# Single edits to a minibinder against 6-carboxy-5,6,7,8-tetrahydropterin synthase

The target is 6-carboxy-5,6,7,8-tetrahydropterin synthase.

Target sequence: MFSLTVRRHFMIAHSLPREAFGPAQGLHGATFVAEVTFRRRALNDDAIVLDIGAAGGLIEEVLAGLNYKNLDEHPDFAGKLSTTEALAQYIAEAVAAKVRGSLDGRELAGLAVTLRENPDAWASFSLDFDAA

Starting binder sequence: GLSEEEQNEFAFLVVKVLQEYGLSDLFSEEWADDDELWEEFQETGLRLLHESPESFVEYFKENA

Modelled complex:
């Protein structure tokens, strides 16, 4: 299995209004590194998984909707908890939708997003595109 | 580089100030994909935000 990982920084503000989250219940800022991994079983005709520039562009389109935003006011998170896990899933599904509109994207075996908010903990979400 | 607490403060202030000035839709690809430029943005940006929102916004517009 071949993989390509592309990294991007972004930042948000949000609150997590549940007792379990303690101080994070109030509105606060968070900074993330998004690590987006594309998986492919066999390389394409150019001997790559996916063009890095094209991958970066798709990721940046998705992140532009989150970056510098208060997610408490974001329509896709209305009435939802914007946890690191939920953000990882949101980004993964949005990037998958964009990349699978291309021939190379339709040949991918999978996609994963890891969000690193701090050096001690991170969350990931993975999609498997293979039917069998 | 900034501590975790300083990074959280920076993110909070940036979101607030950019929303107030109507600039939240600007996205710098260079900052997003370059660790050195990202660190520089955070350090310079937080320093300017502590001076005034106007100082940060001027810097942001010139570099975004």
């Amino acid at each position: 299995m071949f993989s390509l990982t592309v990294r991007r920084h972004f930042m948000i503000a949000h609150s997590l209004p549940r007792e379990a989250f303690g101080p994070a219940q109030g509105l606060h800022g968070a900074t993330f590194v998004a690590e987006v991994t594309f998986r492919r079983r066999a390389l394409n005709d150019d001997a790559i998984v996916l063009d890095i520039g094209a991958a970066g562009g798709l990721i940046e389109e998705v992140l532009a909707g989150l970056n510098y935003k208060n997610l408490d006011e974001h329509p896709d998170f209305a009435g939802k908890l914007s946890t690191t896990e939920a953000l990882a899933q949101y980004i993964a599904e949005a990037v998958a939708a964009k990349v699978r509109g291309s021939l190379d994207g339709r040949e991918l075996a999978g996609l994963a997003v890891t969000l690193r908010e701090n050096p001690d903990a991170w969350a990931s979400f993975s999609l498997d595109f293979d039917a069998a | 580089g900034l501590s975790e607490e300083e990074q959280n403060e920076f993110a909070f202030l940036v979101v607030k100030v950019l929303q107030e000035y109507g600039l939240s839709d600007l996205f710098s690809e260079e900052w997003a994909d370059d660790d050195e430029l990202w660190e520089e943005f955070q350090e310079t940006g937080l320093r300017l935000l502590h001076e005034s929102p106007e100082s940060f916004v001027e810097y942001f517009k010139e570099n975004a």

Every structure here, and every gain, loss or tie, is a computed estimate rather than a measurement.

## p.Ala11Pro

Binder Ala11, in helix 1, sits against target Met11, Gly29 and Ala30. Here's what p.Ala11Pro does to this binder: it sharply lowers predicted affinity.

Proline keeps those neighbours, but along the helix, binder Asn8, Val15 and Gln19 lose their contacts with target Gly29, Asn70 and Glu73, respectively. Lacking a backbone NH, proline probably distorts the helix. The starting design stays.

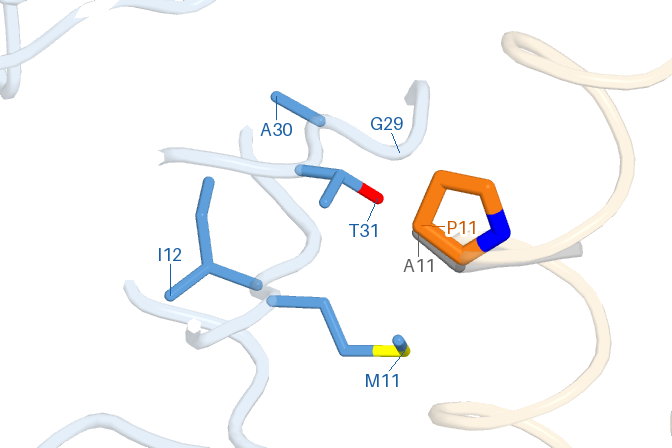
p.Ala11Pro, with the old side chain gray, the new one orange, and target residues including Met11, Gly29 and Ala30 blue. The close-ups each come from a single predicted structure, whose polar contacts are dashed; only those that persist from model to model count as bonds in the text.

## p.Val14Ala

Binder Val14, also in helix 1, touches target Met11 and Tyr68. In the p.Val14Ala design, the modelled bond with the target is stronger than in the starting design.

Alanine only grazes target Met11, while binder Ser24 and Phe27 gain contacts with target Tyr68 and Ala64, respectively. A smaller side chain may let the binder settle closer, outweighing the hydrogen bonds lost by its Gln19 and Trp38. This edit carries forward.

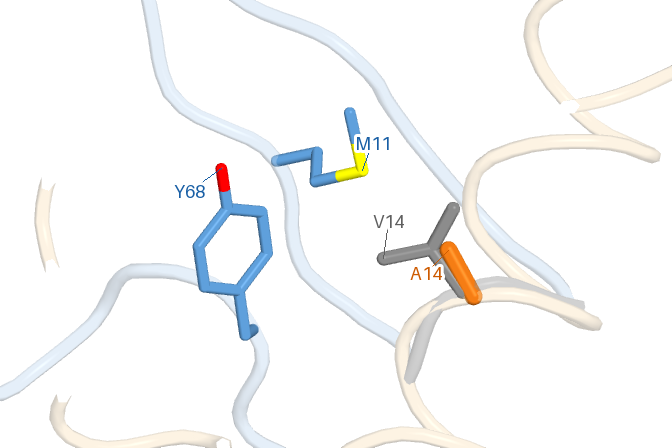
p.Val14Ala beside target Met11 and Tyr68.

## p.Ala14Phe

Binder Ala14 now makes only glancing contact with target Met11. With p.Ala14Phe, the predicted interaction is greatly weakened relative to the best design so far.

No reliable bound arrangement emerges, so there are no new contacts to interpret. The ring is plausibly too large for a site where alanine already beats valine. Alanine stays.

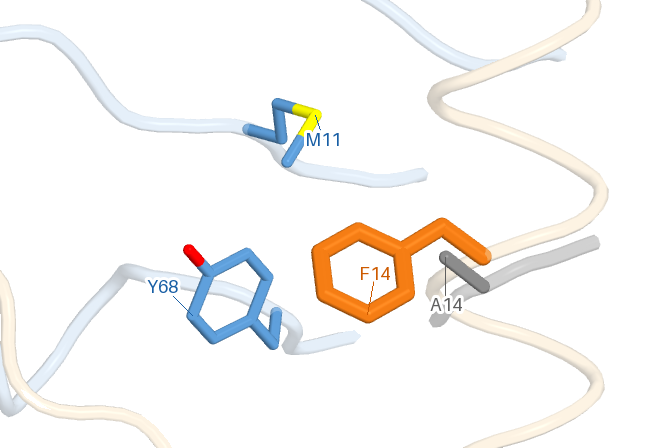
p.Ala14Phe with target Met11 and Tyr68.

## p.Ser24Gln

Binder Ser24, in the loop after helix 1, lies against target Tyr68 and Lys69, and its backbone hydrogen-bonds to that lysine. Here's what p.Ser24Gln does: it leaves computed affinity about unchanged.

Glutamine keeps these contacts, and binder Gln19 regains a hydrogen bond to target Glu73. A bond made through the backbone likely depends little on the side chain. The edit is not kept.

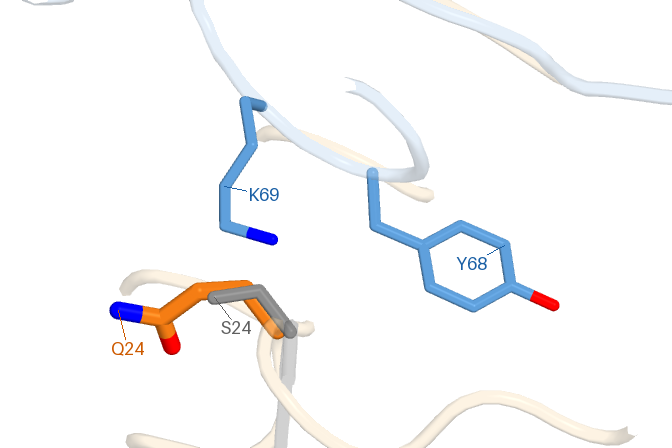
p.Ser24Gln next to target Tyr68 and Lys69.

## p.Phe27Gln

In the same binder loop, Phe27 rests on target Glu60, Leu63, Ala64 and Asn67. In the p.Phe27Gln design, predicted binding is stronger than in the best design so far.

Glutamine touches target Ala64 and Tyr68 and hydrogen-bonds to Asn67. This partly polar patch seems better served by an amide, which can both donate and accept hydrogen bonds, than by a hydrophobic ring. The edit joins p.Val14Ala.

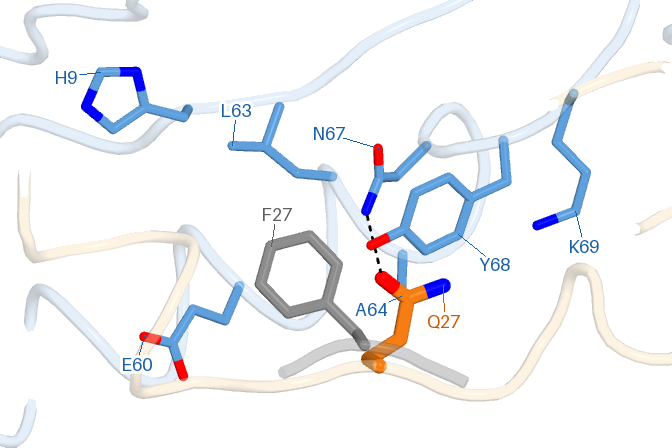
p.Phe27Gln among target residues including Glu60, Ala64, Asn67 and Tyr68.

## p.Ala11Arg

Binder Ala11 still nestles against target Met11, Gly29 and Ala30. With p.Ala11Arg, the modelled interaction is severely weakened.

The binder can no longer be placed on the target with confidence. A long, charged side chain probably cannot fit a space that suits a methyl group. Alanine stays.

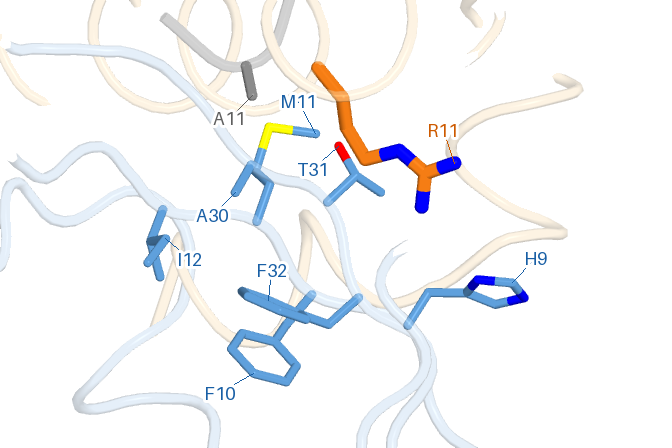
The p.Ala11Arg design laid onto the earlier design's pose, near target residues including Met11, Ala30 and Thr31.

## p.Ala11Gly

This edit removes the methyl group of binder Ala11, next to target Met11, Gly29 and Ala30. Here's what p.Ala11Gly does to the binder: it greatly lowers expected affinity.

Glycine merely brushes target Met11, Ile12, Ala13 and Gly29. Binder Asn8 gains a backbone hydrogen bond with target Gly29, but binder Glu4 loses target Asn118. Glycine likely underfills the site and loosens the helix, so alanine is retained.

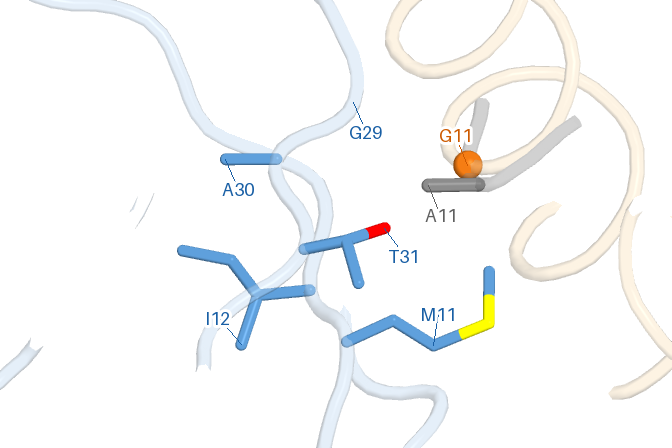
p.Ala11Gly facing target Met11, Ile12, Gly29, Ala30 and Thr31.

## p.Val15Ile

From helix 1, binder Val15 bridges target strand residues Ile12 and Ala13 and target loop residues Tyr68, Lys69 and Asn70. In the p.Val15Ile design, computed binding is about as strong as in the best design so far.

Isoleucine picks up target Met11 and gives up Asn70, while binder Ala11 loses target Ala30. The extra carbon appears to trade contacts without improving the fit. Valine stays.

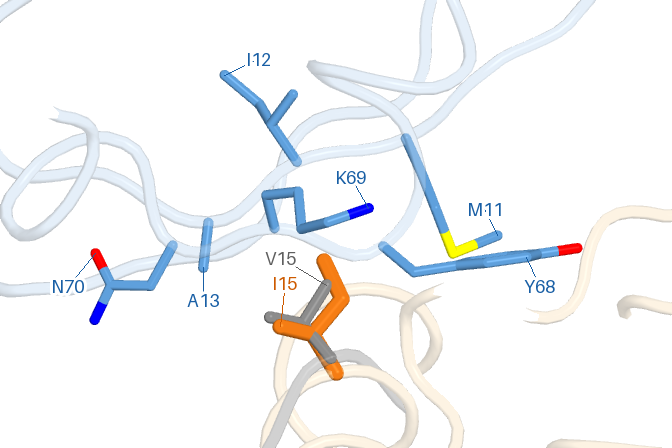
p.Val15Ile with target Met11, Ile12, Ala13, Tyr68, Lys69 and Asn70.

## p.Phe41Ile

Binder Phe41, in helix 3, leans on target Tyr68. With p.Phe41Ile, the predicted interaction is much weaker.

Isoleucine makes no consistent contact with the target. The shorter, branched side chain presumably cannot reach the tyrosine as the aromatic ring does. Phenylalanine stays.

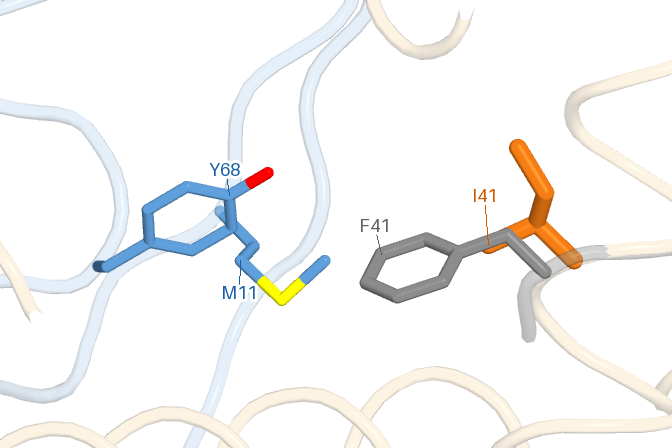
p.Phe41Ile near target Met11 and Tyr68.

## p.Ala14Met

Back in helix 1, binder Ala14 just skims target Met11. Here's what p.Ala14Met does: it lowers modelled affinity by a large margin.

Methionine reaches target Met11 and Tyr68, but binder Ser24 and Phe41 both lose that tyrosine. As with valine and phenylalanine, bulk here seems to obstruct a better fit, even when it makes contacts of its own. Alanine stays.

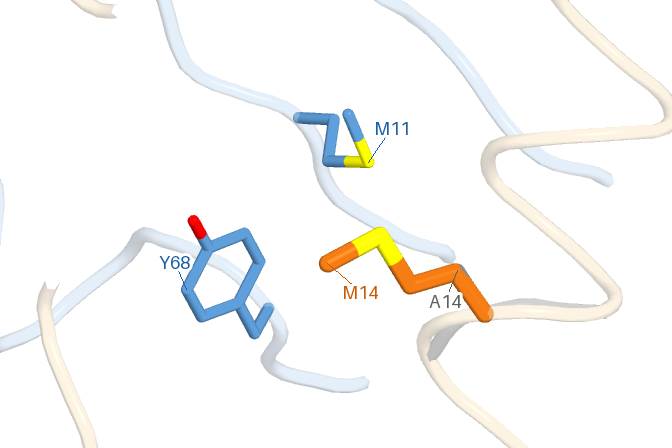
p.Ala14Met alongside target Met11 and Tyr68.

## p.Asp33Ser

Binder Asp33, in helix 2, touches target Arg8 and lies near target Glu60, which shares its negative charge. In the p.Asp33Ser design, the predicted bond with the target is stronger than in the best design so far.

Serine keeps the arginine contact without the charge. Relief of repulsion is the likely benefit, despite a lost hydrogen bond between binder Glu4 and target Asn118. The edit carries forward with p.Val14Ala + p.Phe27Gln.

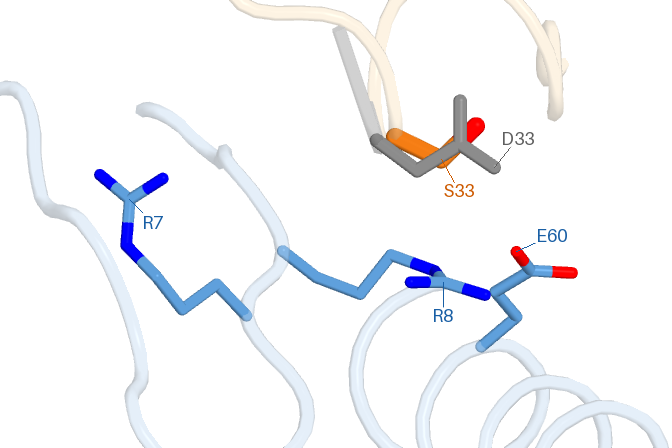
p.Asp33Ser with target Arg7, Arg8 and Glu60.

## p.Gln27Thr

The binder's loop residue Gln27 touches target Ala64 and Tyr68 and hydrogen-bonds to Asn67. With p.Gln27Thr, the computed interaction is weakened.

Threonine keeps only target Ala64, probably because it is too short to reach the others. A new salt bridge between binder Glu29 and target Arg8 does not make up the difference. Glutamine stays.

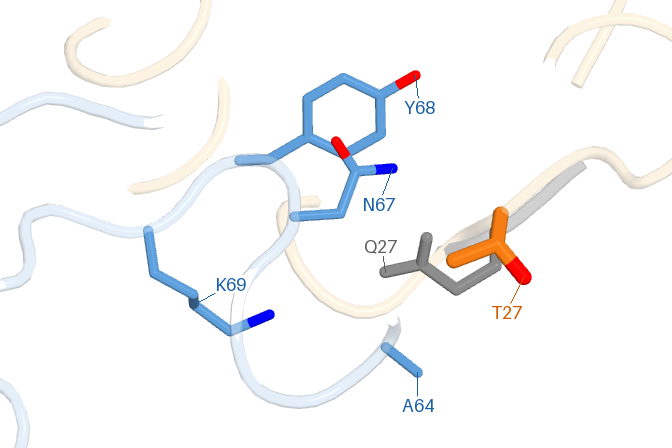
p.Gln27Thr beside target Ala64, Asn67, Tyr68 and Lys69.

## p.Gln27Glu

Here a carboxylate replaces the amide of binder Gln27, the residue contacting target Ala64, Asn67 and Tyr68. Here's what p.Gln27Glu does to this binder: it lowers predicted affinity.

Again only the target Ala64 contact survives. Glutamate has the length, but its side chain cannot donate a hydrogen bond and may be repelled by target Glu60. That suggests the amide matters as well as the reach. Glutamine stays.

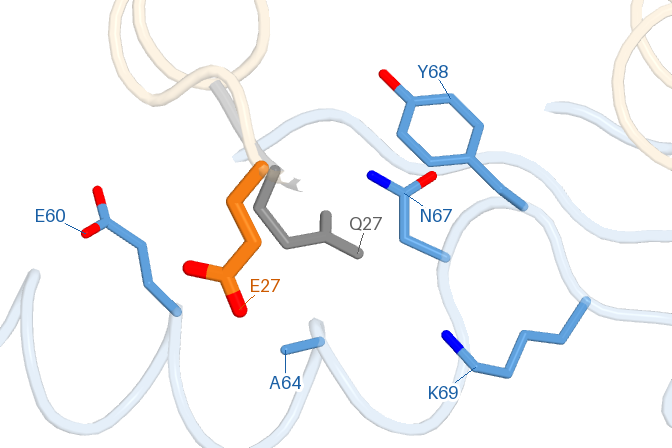
p.Gln27Glu near target residues including Glu60, Ala64 and Asn67.

## p.Phe10Leu

Binder Phe10, in helix 1, lies against target Met11. In the p.Phe10Leu design, modelled binding roughly matches the best design so far.

Leucine holds the same contact, suggesting that a hydrophobic side chain is enough without a ring. Binder Glu4, Gln19 and Ser24 gain hydrogen bonds while Ser24 loses its packing against target Tyr68, with no clear net effect. The edit is not kept.

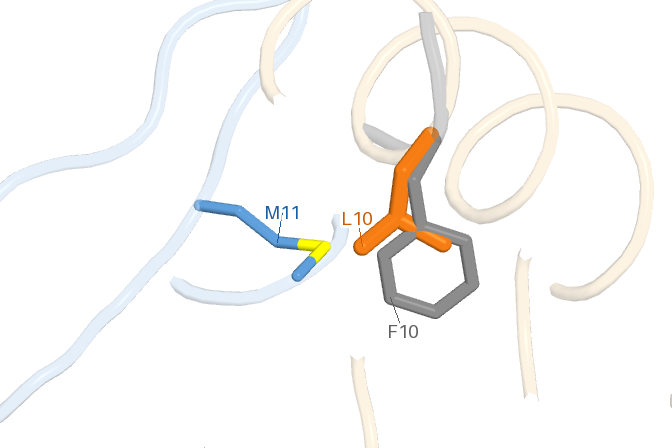
p.Phe10Leu next to target Met11.

## p.Asn8Asp

Binder Asn8, early in helix 1, touches target Gly29. With p.Asn8Asp, the predicted interaction is essentially preserved.

Aspartate keeps that contact but brings its negative charge near target Glu117. The contacts don't explain why this carries no evident penalty. Asparagine stays.

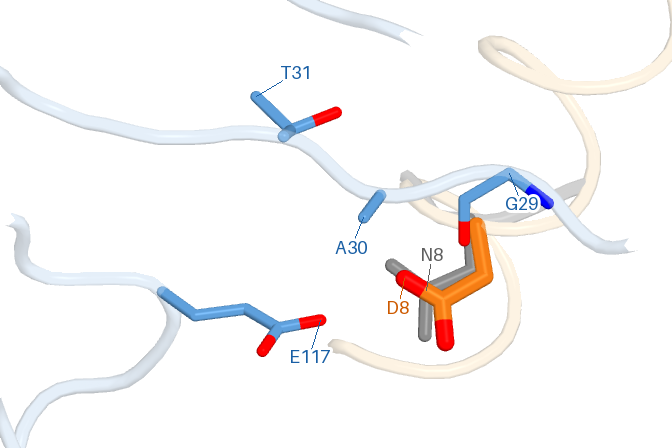
p.Asn8Asp with target Gly29, Ala30, Thr31 and Glu117.

## p.Leu18Tyr

Binder Leu18, late in helix 1, presses against target Tyr68. Here's what p.Leu18Tyr does: it steeply lowers computed affinity.

The new ring still touches target Tyr68, but binder Ser24 loses its hold on target Tyr68 and Lys69, backbone hydrogen bond included. The added bulk probably pries the two loops apart, and hydrogen bonds regained by binder Glu4 and Trp38 do not compensate. Leucine stays.

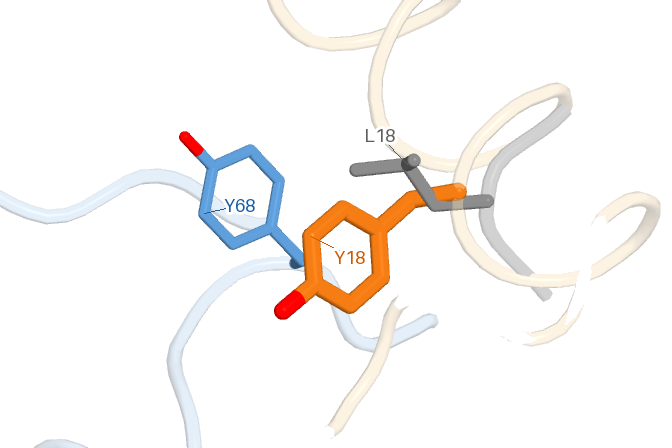
p.Leu18Tyr beside target Tyr68.

## p.Glu29Ala

Binder Glu29, in helix 2, touches target Glu60, putting like charges close together. In the p.Glu29Ala design, expected binding is about as strong as in the best design so far.

Alanine hardly reaches target Glu60, and binder Glu4 regains its hydrogen bond to target Asn118. Reduced repulsion and lost packing may cancel out. The edit is not kept.

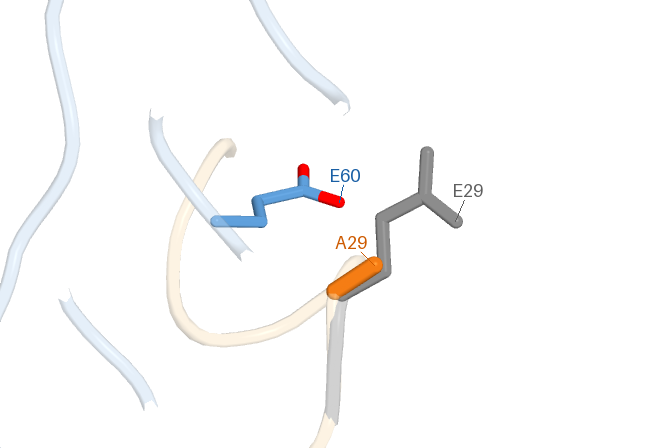
p.Glu29Ala opposite target Glu60.

## p.Ser24Asp

Binder loop residue Ser24 touches target Tyr68 and Lys69, bonding to the latter through its backbone. With p.Ser24Asp, the modelled interaction is preserved at about the same strength.

Aspartate keeps the backbone bond and adds a salt bridge to target Lys69, while binder Gln19 bonds to target Glu73. However, binder positions 24 and 27 both lose target Tyr68, which may offset those gains. Serine stays.

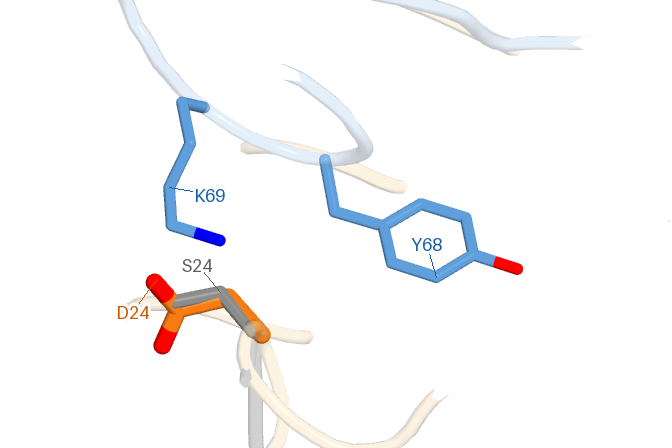
p.Ser24Asp with target Tyr68 and Lys69.

## p.Val14Ala + p.Phe27Gln + p.Asp33Ser

The best design overall combines these edits. It is predicted to bind far better than the start, and its interface is modelled with confidence.

Final binder sequence: GLSEEEQNEFAFLAVKVLQEYGLSDLQSEEWASDDELWEEFQETGLRLLHESPESFVEYFKENA

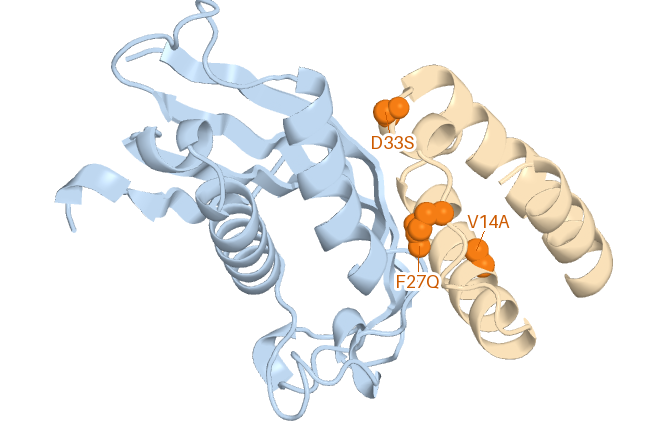
The whole final complex, with the target pale blue, the binder pale orange, and side chains that differ from the start as orange spheres.

## What this target wants from a binder

The predictions favor a close hydrophobic fit around target Met11 and Tyr68. Binder positions 11 and 14 do best with alanine. Avoid proline, glycine and arginine at 11, and bulk at 14. Binder Val15, Leu18, Phe41 and Phe60 surround target Tyr68: keep the ring at 41 and prefer leucine to tyrosine at 18. Isoleucine is tolerated at 15, as is leucine at 10.

On the polar side, the predictions favor glutamine at binder position 27, reaching target Asn67, over phenylalanine, threonine or glutamate. They also favor neutral serine over aspartate at 33, near target Glu60. Charge matching is no general rule, though, since the charge edits at binder positions 8, 24 and 29 make little difference. Position 24 accepts serine, glutamine or aspartate, all of which keep its backbone bond to target Lys69.

Binder Ala32, Asp35 and Trp38 engage the target strand from Arg7 to Met11, and binder Asp25 forms a salt bridge with target Lys69. Like binder Phe60, these are never edited, so the case for keeping them rests on modelled contacts alone.